Scientist: The target is an Asp23/Gls24 family envelope stress response protein from Bacillota.

Target sequence: MEKALQFRSADVGTVHISDDVVGTIAGLAASEVAGVAGMSGVSLVEMLGKRNLSKGVKVTVGEKEAAVDLYVVLEYGFKIPEVALKVQENVRSAIETMTGLQVVEVNVYVQSVSVHEPKEEETRLR

Starting binder: PSFIEMLQEFLKTEPGREEQRKFFERMYDDLKKSGKNQFLKDMSKEEFVEIMFEAAEFFYRRNQ

Computed backbone of the complex, before any changes:
């Protein structure tokens, strides 16, 4: 499926990096931050045609910049502002390190807080 | 090791093309084995390596 965009991008040294690539890097960086229980997709309608949207990542990639929206589920017991800041820092660092794009914003939307059962309490009762 | 730590190691060593593939395959294996990174849950090793190659190619062209 060749397009005029393909022709122009190849010719002028403007290298395109797909939203999918940047979004995957962002998602991996966010998911490893302590206090992040996971990432959740947006509504089914918004997931059409976008793989990273189903995983809670939206990326807009410009020529030299990127903007990232992250939809996260946080673990209970962590301070939301501290986790959000670490997510922003880790995501920016990962994208800039791997792609060299300038991350102009990282928006973190906390979808919910995951509550897990305290395993230590059950273990001790044994 | 964390994803960001492995990325930093990749840039520091600047591996050749064949070594890049092996590096990314190992990165996938480490992330998958740890189980901590659920974002990778439904992504195959081949998809991950392809994504990382695209990022590395973009980075290389900017730093020529």
């Amino acid at each position: 499926m060749e397009k005029a965009l393909q022709f122009r991008s190849a010719d002028v040294g403007t290298v395109h990096i797909s939203d999918d690539v940047v979004g995957t890097i962002a998602g991996l960086a966010a998911s490893e931050v302590a206090g992040v229980a996971g990432m959740s997709g947006v509504s089914l309608v918004e997931m059409l045609g976008k793989r990273n949207l189903s995983k809670g990542v939206k990326v807009t990639v410009g020529e030299k910049e990127a903007a990232v929206d992250l939809y996260v589920v946080l673990e209970y017991g962590f301070k939301i502002p501290e986790v959000a800041l670490k997510v922003q820092e880790n995501v920016r660092s990962a994208i800039e390190t791997m792609t060299g794009l300038q991350v102009v914003e990282v928006n973190v939307y906390v979808q919910s807080v995951s509550v897990h059962e305290p395993k230590e309490e059950e273990t001790r009762l044994r | 090791p964390s994803f960001i730590e492995m990325l930093q190691e990749f840039l520091k060593t600047e591996p050749g093309r064949e070594e890049q593939r092996k590096f990314f395959e190992r990165m996938y294996d480490d992330l998958k084995k740890s189980g901590k990174n659920q974002f990778l849950k439904d992504m195959s090793k081949e998809e991950f390596v392809e994504i990382m190659f695209e990022a590395a190619e973009f980075f290389y062209r900017r730093n020529q």

All structures and effects on binding here come from computational prediction, not measurement.

The first variant changes the binder's L to H at position 40, F to K at 48 and A to G at 55. What happens?

Colleague: L40 and F48 rest against target L28, and A55 against target M98. The variant is predicted to bind far worse, with no reliable pose. Losing hydrophobic cover and putting glycine in a helix could both contribute.

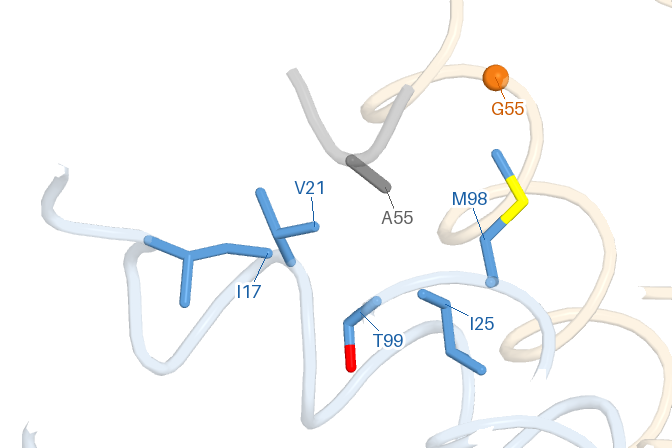
A to G at position 55, overlaid on the earlier pose, with the old residue gray, the new orange, and target residues including V21 and M98 blue. In every panel, a dashed line is a polar contact in that particular model; the discussion ignores those that don't recur across predictions.

Scientist: What about F to P at position 3, I to M at 4 and D to N at 42?

Colleague: F3 touches target I25, L28 and A29, I4 touches target N90, S93 and A94, and both backbones hydrogen-bond to target E32. D42 grazes target K55. The calculation strongly disfavors this set and cannot place it confidently. Proline, lacking a backbone NH, is one suspect.

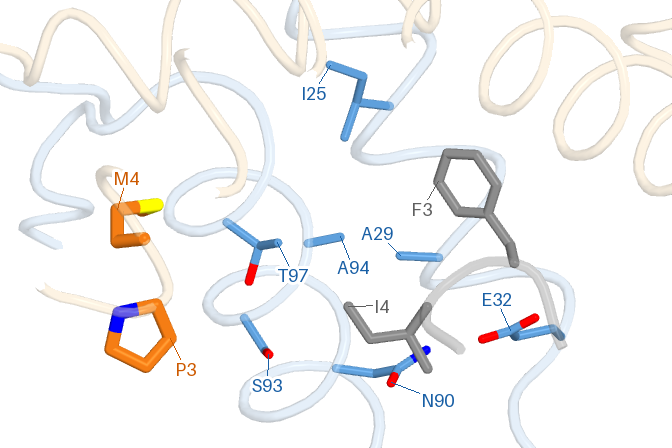
F to P at position 3 and I to M at 4, overlaid near target E32 and A94.

Scientist: And R to K at position 62 alone?

Colleague: R62 hydrogen-bonds to the backbone of target G100. Predicted binding hardly changes, so arginine stays. Lysine makes the same bond, suggesting either donor serves.

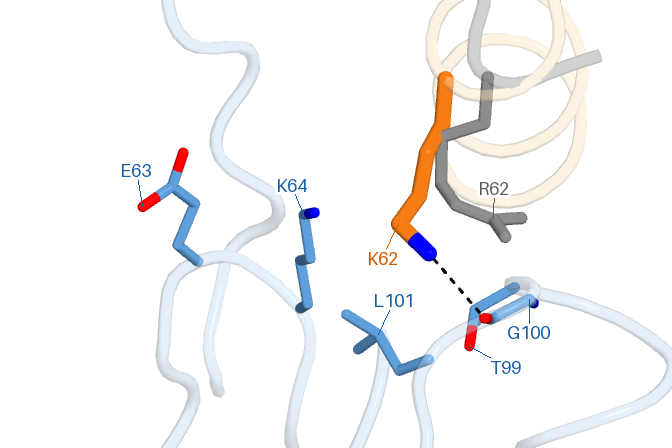
R to K at position 62, beside target G100.

Scientist: Next is L to Q at position 7, N to Y at 37 and F to Y at 48.

Colleague: L7 contacts target A94 and M98. N37 and F48 meet target L28, with N37 also bonding to its backbone. This variant underperforms badly in silico. No dependable pose emerges, perhaps because polar groups and extra bulk intrude on a hydrophobic patch.

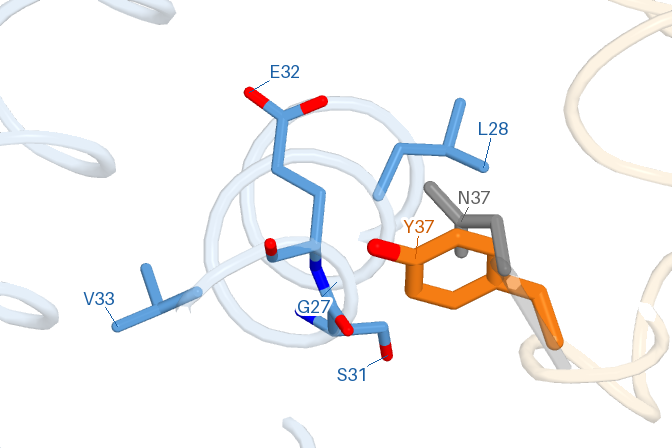
N to Y at position 37, overlaid near target L28 and S31.

Scientist: How about N to Q at position 37, A to V at 56 and R to M at 61?

Colleague: N37 holds target L28, A56 skims target M98, and R61 leans on target V15. Together the substitutions are expected to hurt greatly. The pose is uncertain, so contacts cannot identify the cause.

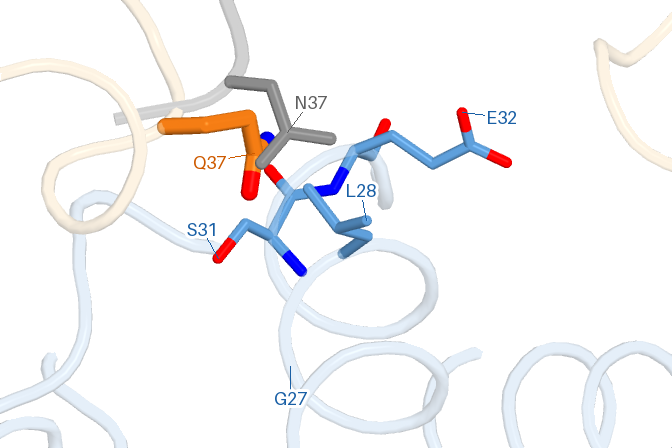
N to Q at position 37, overlaid near target G27 and L28.

Scientist: What does M to V at position 43 do?

Colleague: M43 reaches from a loop to target T24. Valine is predicted to bind worse. It only brushes target K55, probably being too short to reach the threonine.

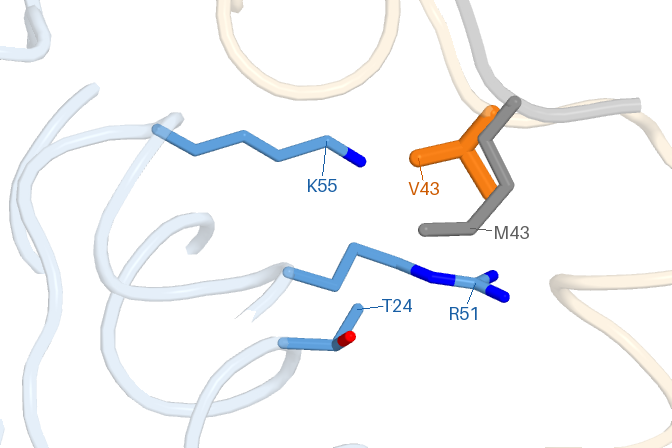
M to V at position 43, with target T24 and K55.

Scientist: And Q to S at position 38?

Colleague: Q38 has no consistent target partner. The prediction is about level, and glutamine stays. Serine lightly meets target S31, A37 and G38, while two contacts elsewhere, with target M98 and T99, lapse.

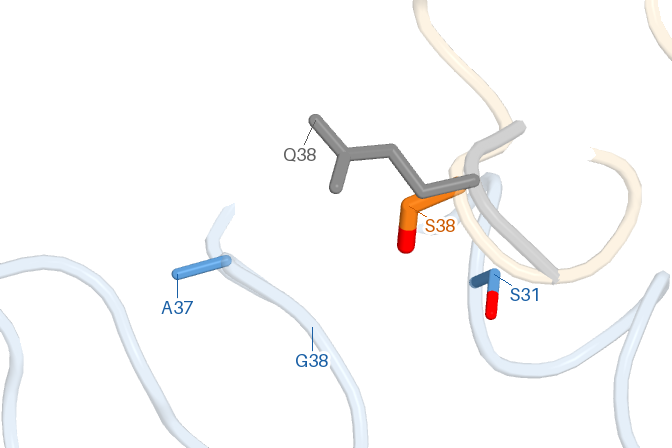
Q to S at position 38, near target S31, A37 and G38.

Scientist: Consider S to T at position 2, F to P at 3 and E to K at 25.

Colleague: S2 grazes target E32, F3 bonds to it, and E25 makes no lasting contact. This is predicted to destabilize the complex severely, leaving no trustworthy pose. Proline is again suspect, though not isolated.

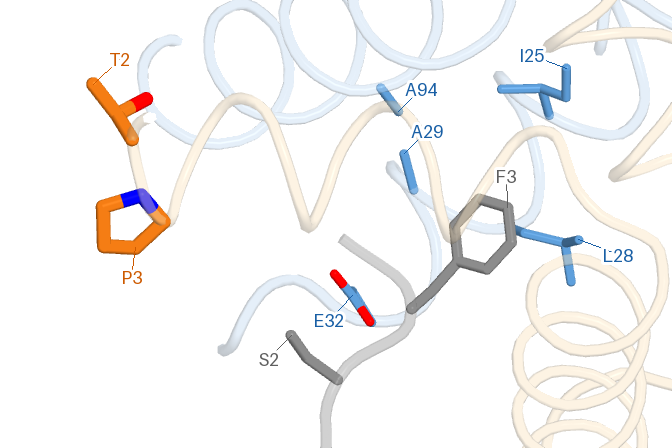
S to T at position 2 and F to P at 3, overlaid near target L28 and E32.

Scientist: What of Q to I at position 8, K to E at 41 and D to N at 42?

Colleague: Q8 skims target S93 and T97, K41 has no regular partner, and D42 grazes target K55. The variant is predicted to bind better and becomes the working design. In a shifted pose, I8 lies against target T97 and E41 forms a salt bridge with target K55. N42 hydrogen-bonds with target R51 and N52 and touches L53. Charge pairing with this target loop plausibly helps, but the three substitutions arrive together.

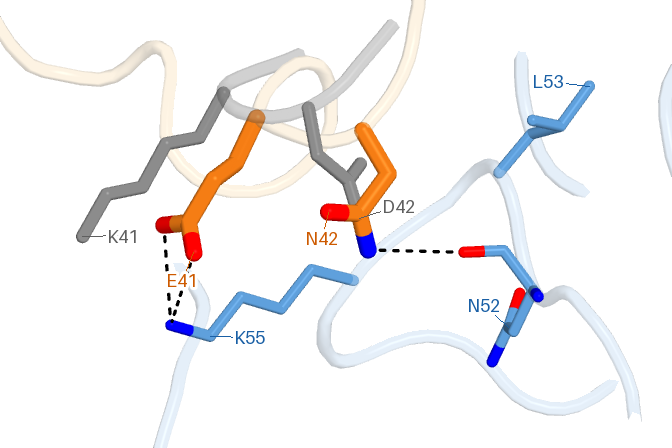
K to E at position 41 and D to N at 42, with the old binder overlaid on the new pose near target N52, L53 and K55.

Scientist: Suppose we reverse just one, E to K at position 41?

Colleague: E41 pairs with target K55. The reversal is disfavored by the calculation. Lysine finds no stable contact, and binder F39 and N42 lose their hydrogen bonds to the loop. Glutamate therefore appears to contribute, probably by anchoring this segment where a positive charge is repelled.

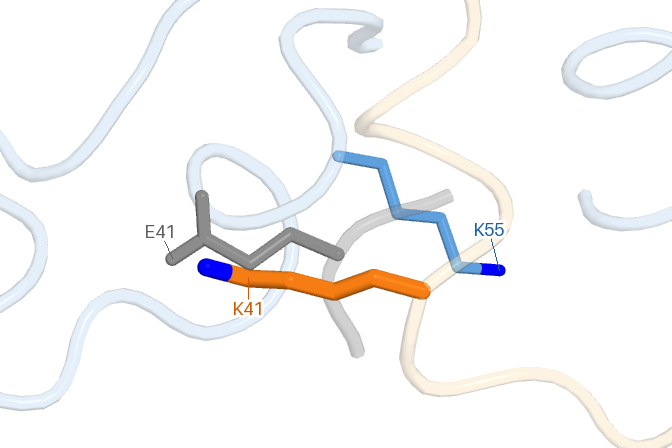
E to K at position 41, with target K55.

Scientist: Then K to T at position 36, A to L at 55 and R to W at 61?

Colleague: K36 touches target S31 and A37 and bonds to target V36's backbone. A55 brushes target V21, I25 and M98, and R61 target V15. The combination underperforms in silico. L55 and W61 make fuller contact, but T36 keeps only target S31, and binder S2 and I4 lose their bonds to target E32. The added packing may not repay those losses.

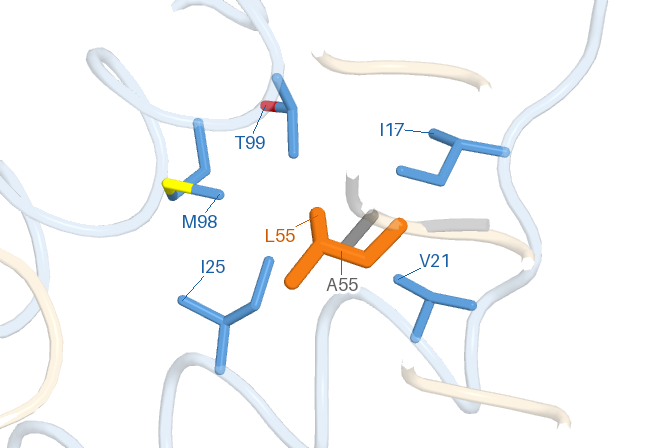
A to L at position 55, among target V21, I25 and M98.

Scientist: How do S to Y at position 2, E to R at 54 and R to D at 61 fare?

Colleague: S2 bonds to target E32, E54 contacts target V21, and R61 grazes target V15. Computed binding is essentially unchanged, so none is kept. Y2 bonds through its backbone, R54 loosens and D61 loses contact. Binder N42 and E47 also lose bonds to target R51, so the contacts don't explain the tie.

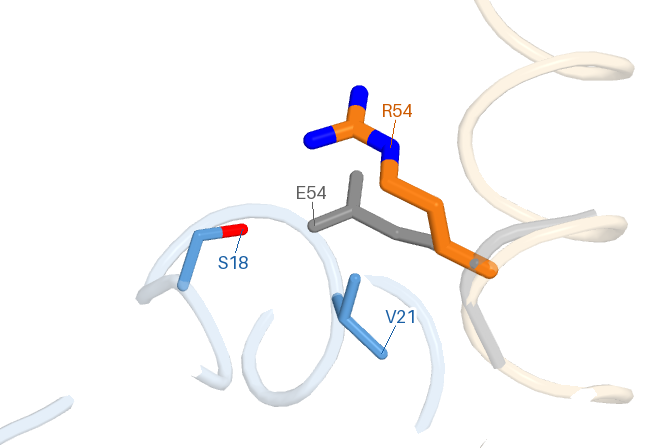
E to R at position 54, near target S18 and V21.

Scientist: And I to Y at position 51?

Colleague: I51 sits against target D20, V21 and T24. Tyrosine is expected to hurt. It hydrogen-bonds to target D20 and R51 but leaves T24, and binder F39, N42 and M43 lose contacts with the target loop. The larger ring may displace its neighbors.

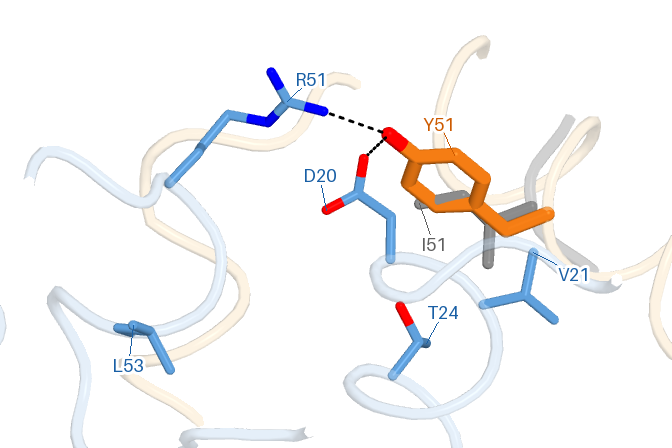
I to Y at position 51, with target D20, T24 and R51.

Scientist: What about F to H at position 3, I to H at 4 and L to M at 31?

Colleague: F3 and I4 bond to target E32, I4 covers target L28, A29 and A94, and L31 also meets target L28. Predicted binding is far worse, without a credible pose. Histidine is probably too polar here, although methionine could contribute.

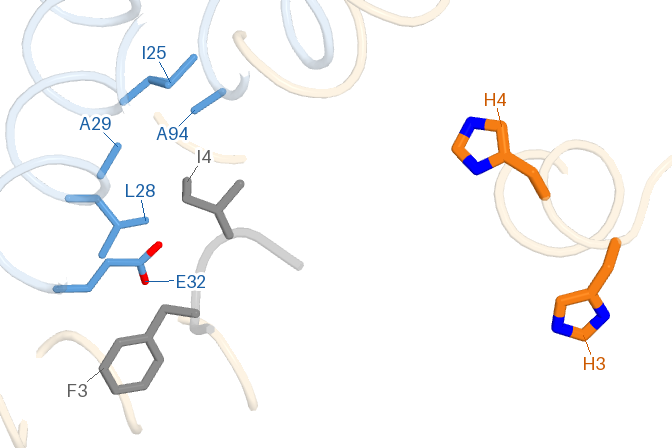
F to H at position 3 and I to H at 4, overlaid near target L28, A29 and E32.

Scientist: What happens with F to I at position 58?

Colleague: F58 lies on target V15 and I17. Isoleucine outperforms it in silico and joins the working design. It contacts target I17, V21 and T99. The compact, branched side chain may fit this hydrophobic spot better, despite three backbone hydrogen bonds lost elsewhere.

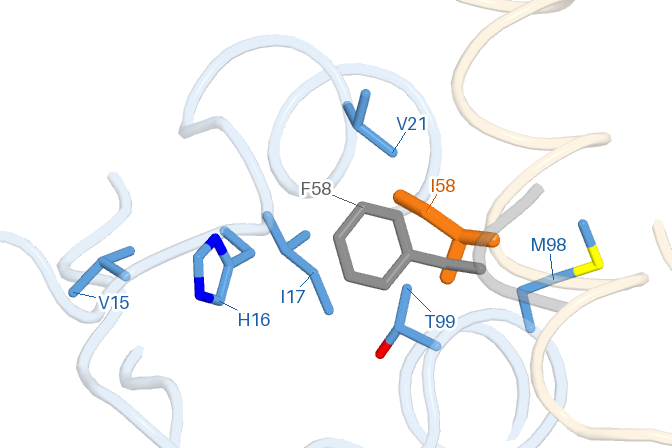
F to I at position 58, among target V15, I17, V21 and T99.

Scientist: Now take S to T at position 2, F to P at 3 and R to K at 62.

Colleague: S2 skims target E32 and F3 bonds to it. R62 bonds to target T97's backbone and touches target T99 and G100. The calculation heavily disfavors the variant, and its placement is unresolved. Since lysine alone is neutral in the starting binder, proline disrupting the backbone bond seems likelier.

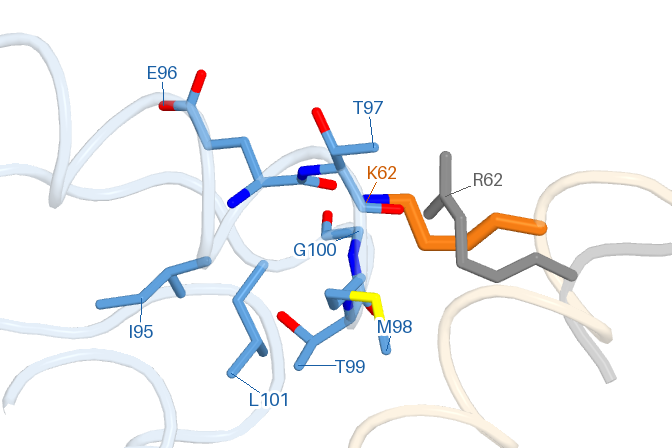
R to K at position 62, overlaid near target T97, T99 and G100.

Scientist: And P to S at position 1, M to F at 27 and R to K at 62?

Colleague: Neither P1 nor M27 steadily touches the target, while R62 meets target T97, T99 and G100. The set is predicted to stabilize the complex, and all three are kept. S1 stays free, F27 reaches target L28, and K62 keeps the backbone bond while contacting target T97, M98 and T99. Binder I4 and N42 regain bonds to target E32 and R51, respectively. Extra hydrophobic cover from F27 is a plausible reason, but no variant isolates it.

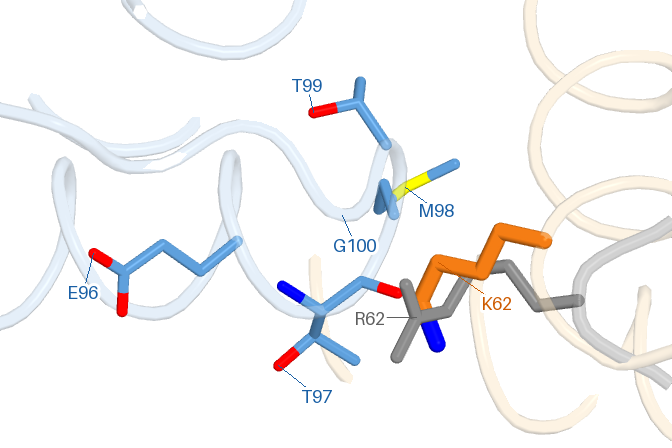
R to K at position 62, beside target T97, M98 and T99.

Scientist: Which design is best overall?

Colleague: That last one, predicted to bind far better than the start. It carries the new residues S1, I8, F27, E41, N42, I58 and K62.

Final sequence: SSFIEMLIEFLKTEPGREEQRKFFERFYDDLKKSGKNQFLENMSKEEFVEIMFEAAEIFYRKNQ

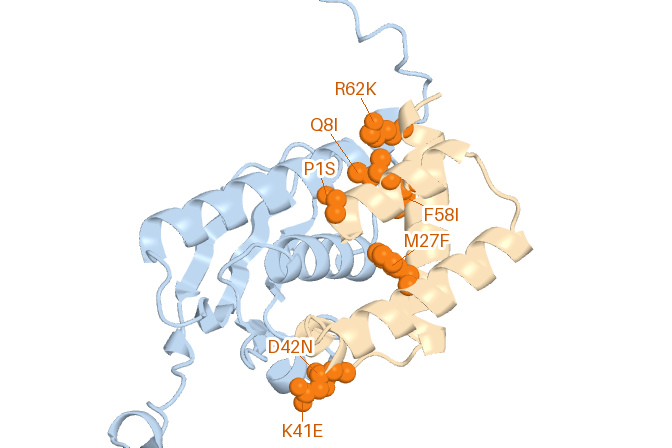
The final complex, with the target pale blue, the binder pale orange, and side chains that differ from the start as orange spheres.

Scientist: So what does this target want from a binder?

Colleague: The predictions favor broad hydrophobic cover. Binder F3, I4, F27, L31 and F39 surround target L28, while binder L7, I8 and F59 cover target M98. Binder F48, I51 and M52 meet target T24. Isoleucine is preferred to the aromatics compared at positions 51 and 58, and methionine to valine at 43.

Around that core, they favor an acid at binder position 41 facing target K55, hydrogen bonds from binder N42 to the same loop, and backbone bonds from positions 3 and 4 to target E32. Either lysine or arginine suits position 62. They argue against lysine at 41 and, less certainly because those substitutions come in groups, against proline at 3 and polar replacements in the hydrophobic core.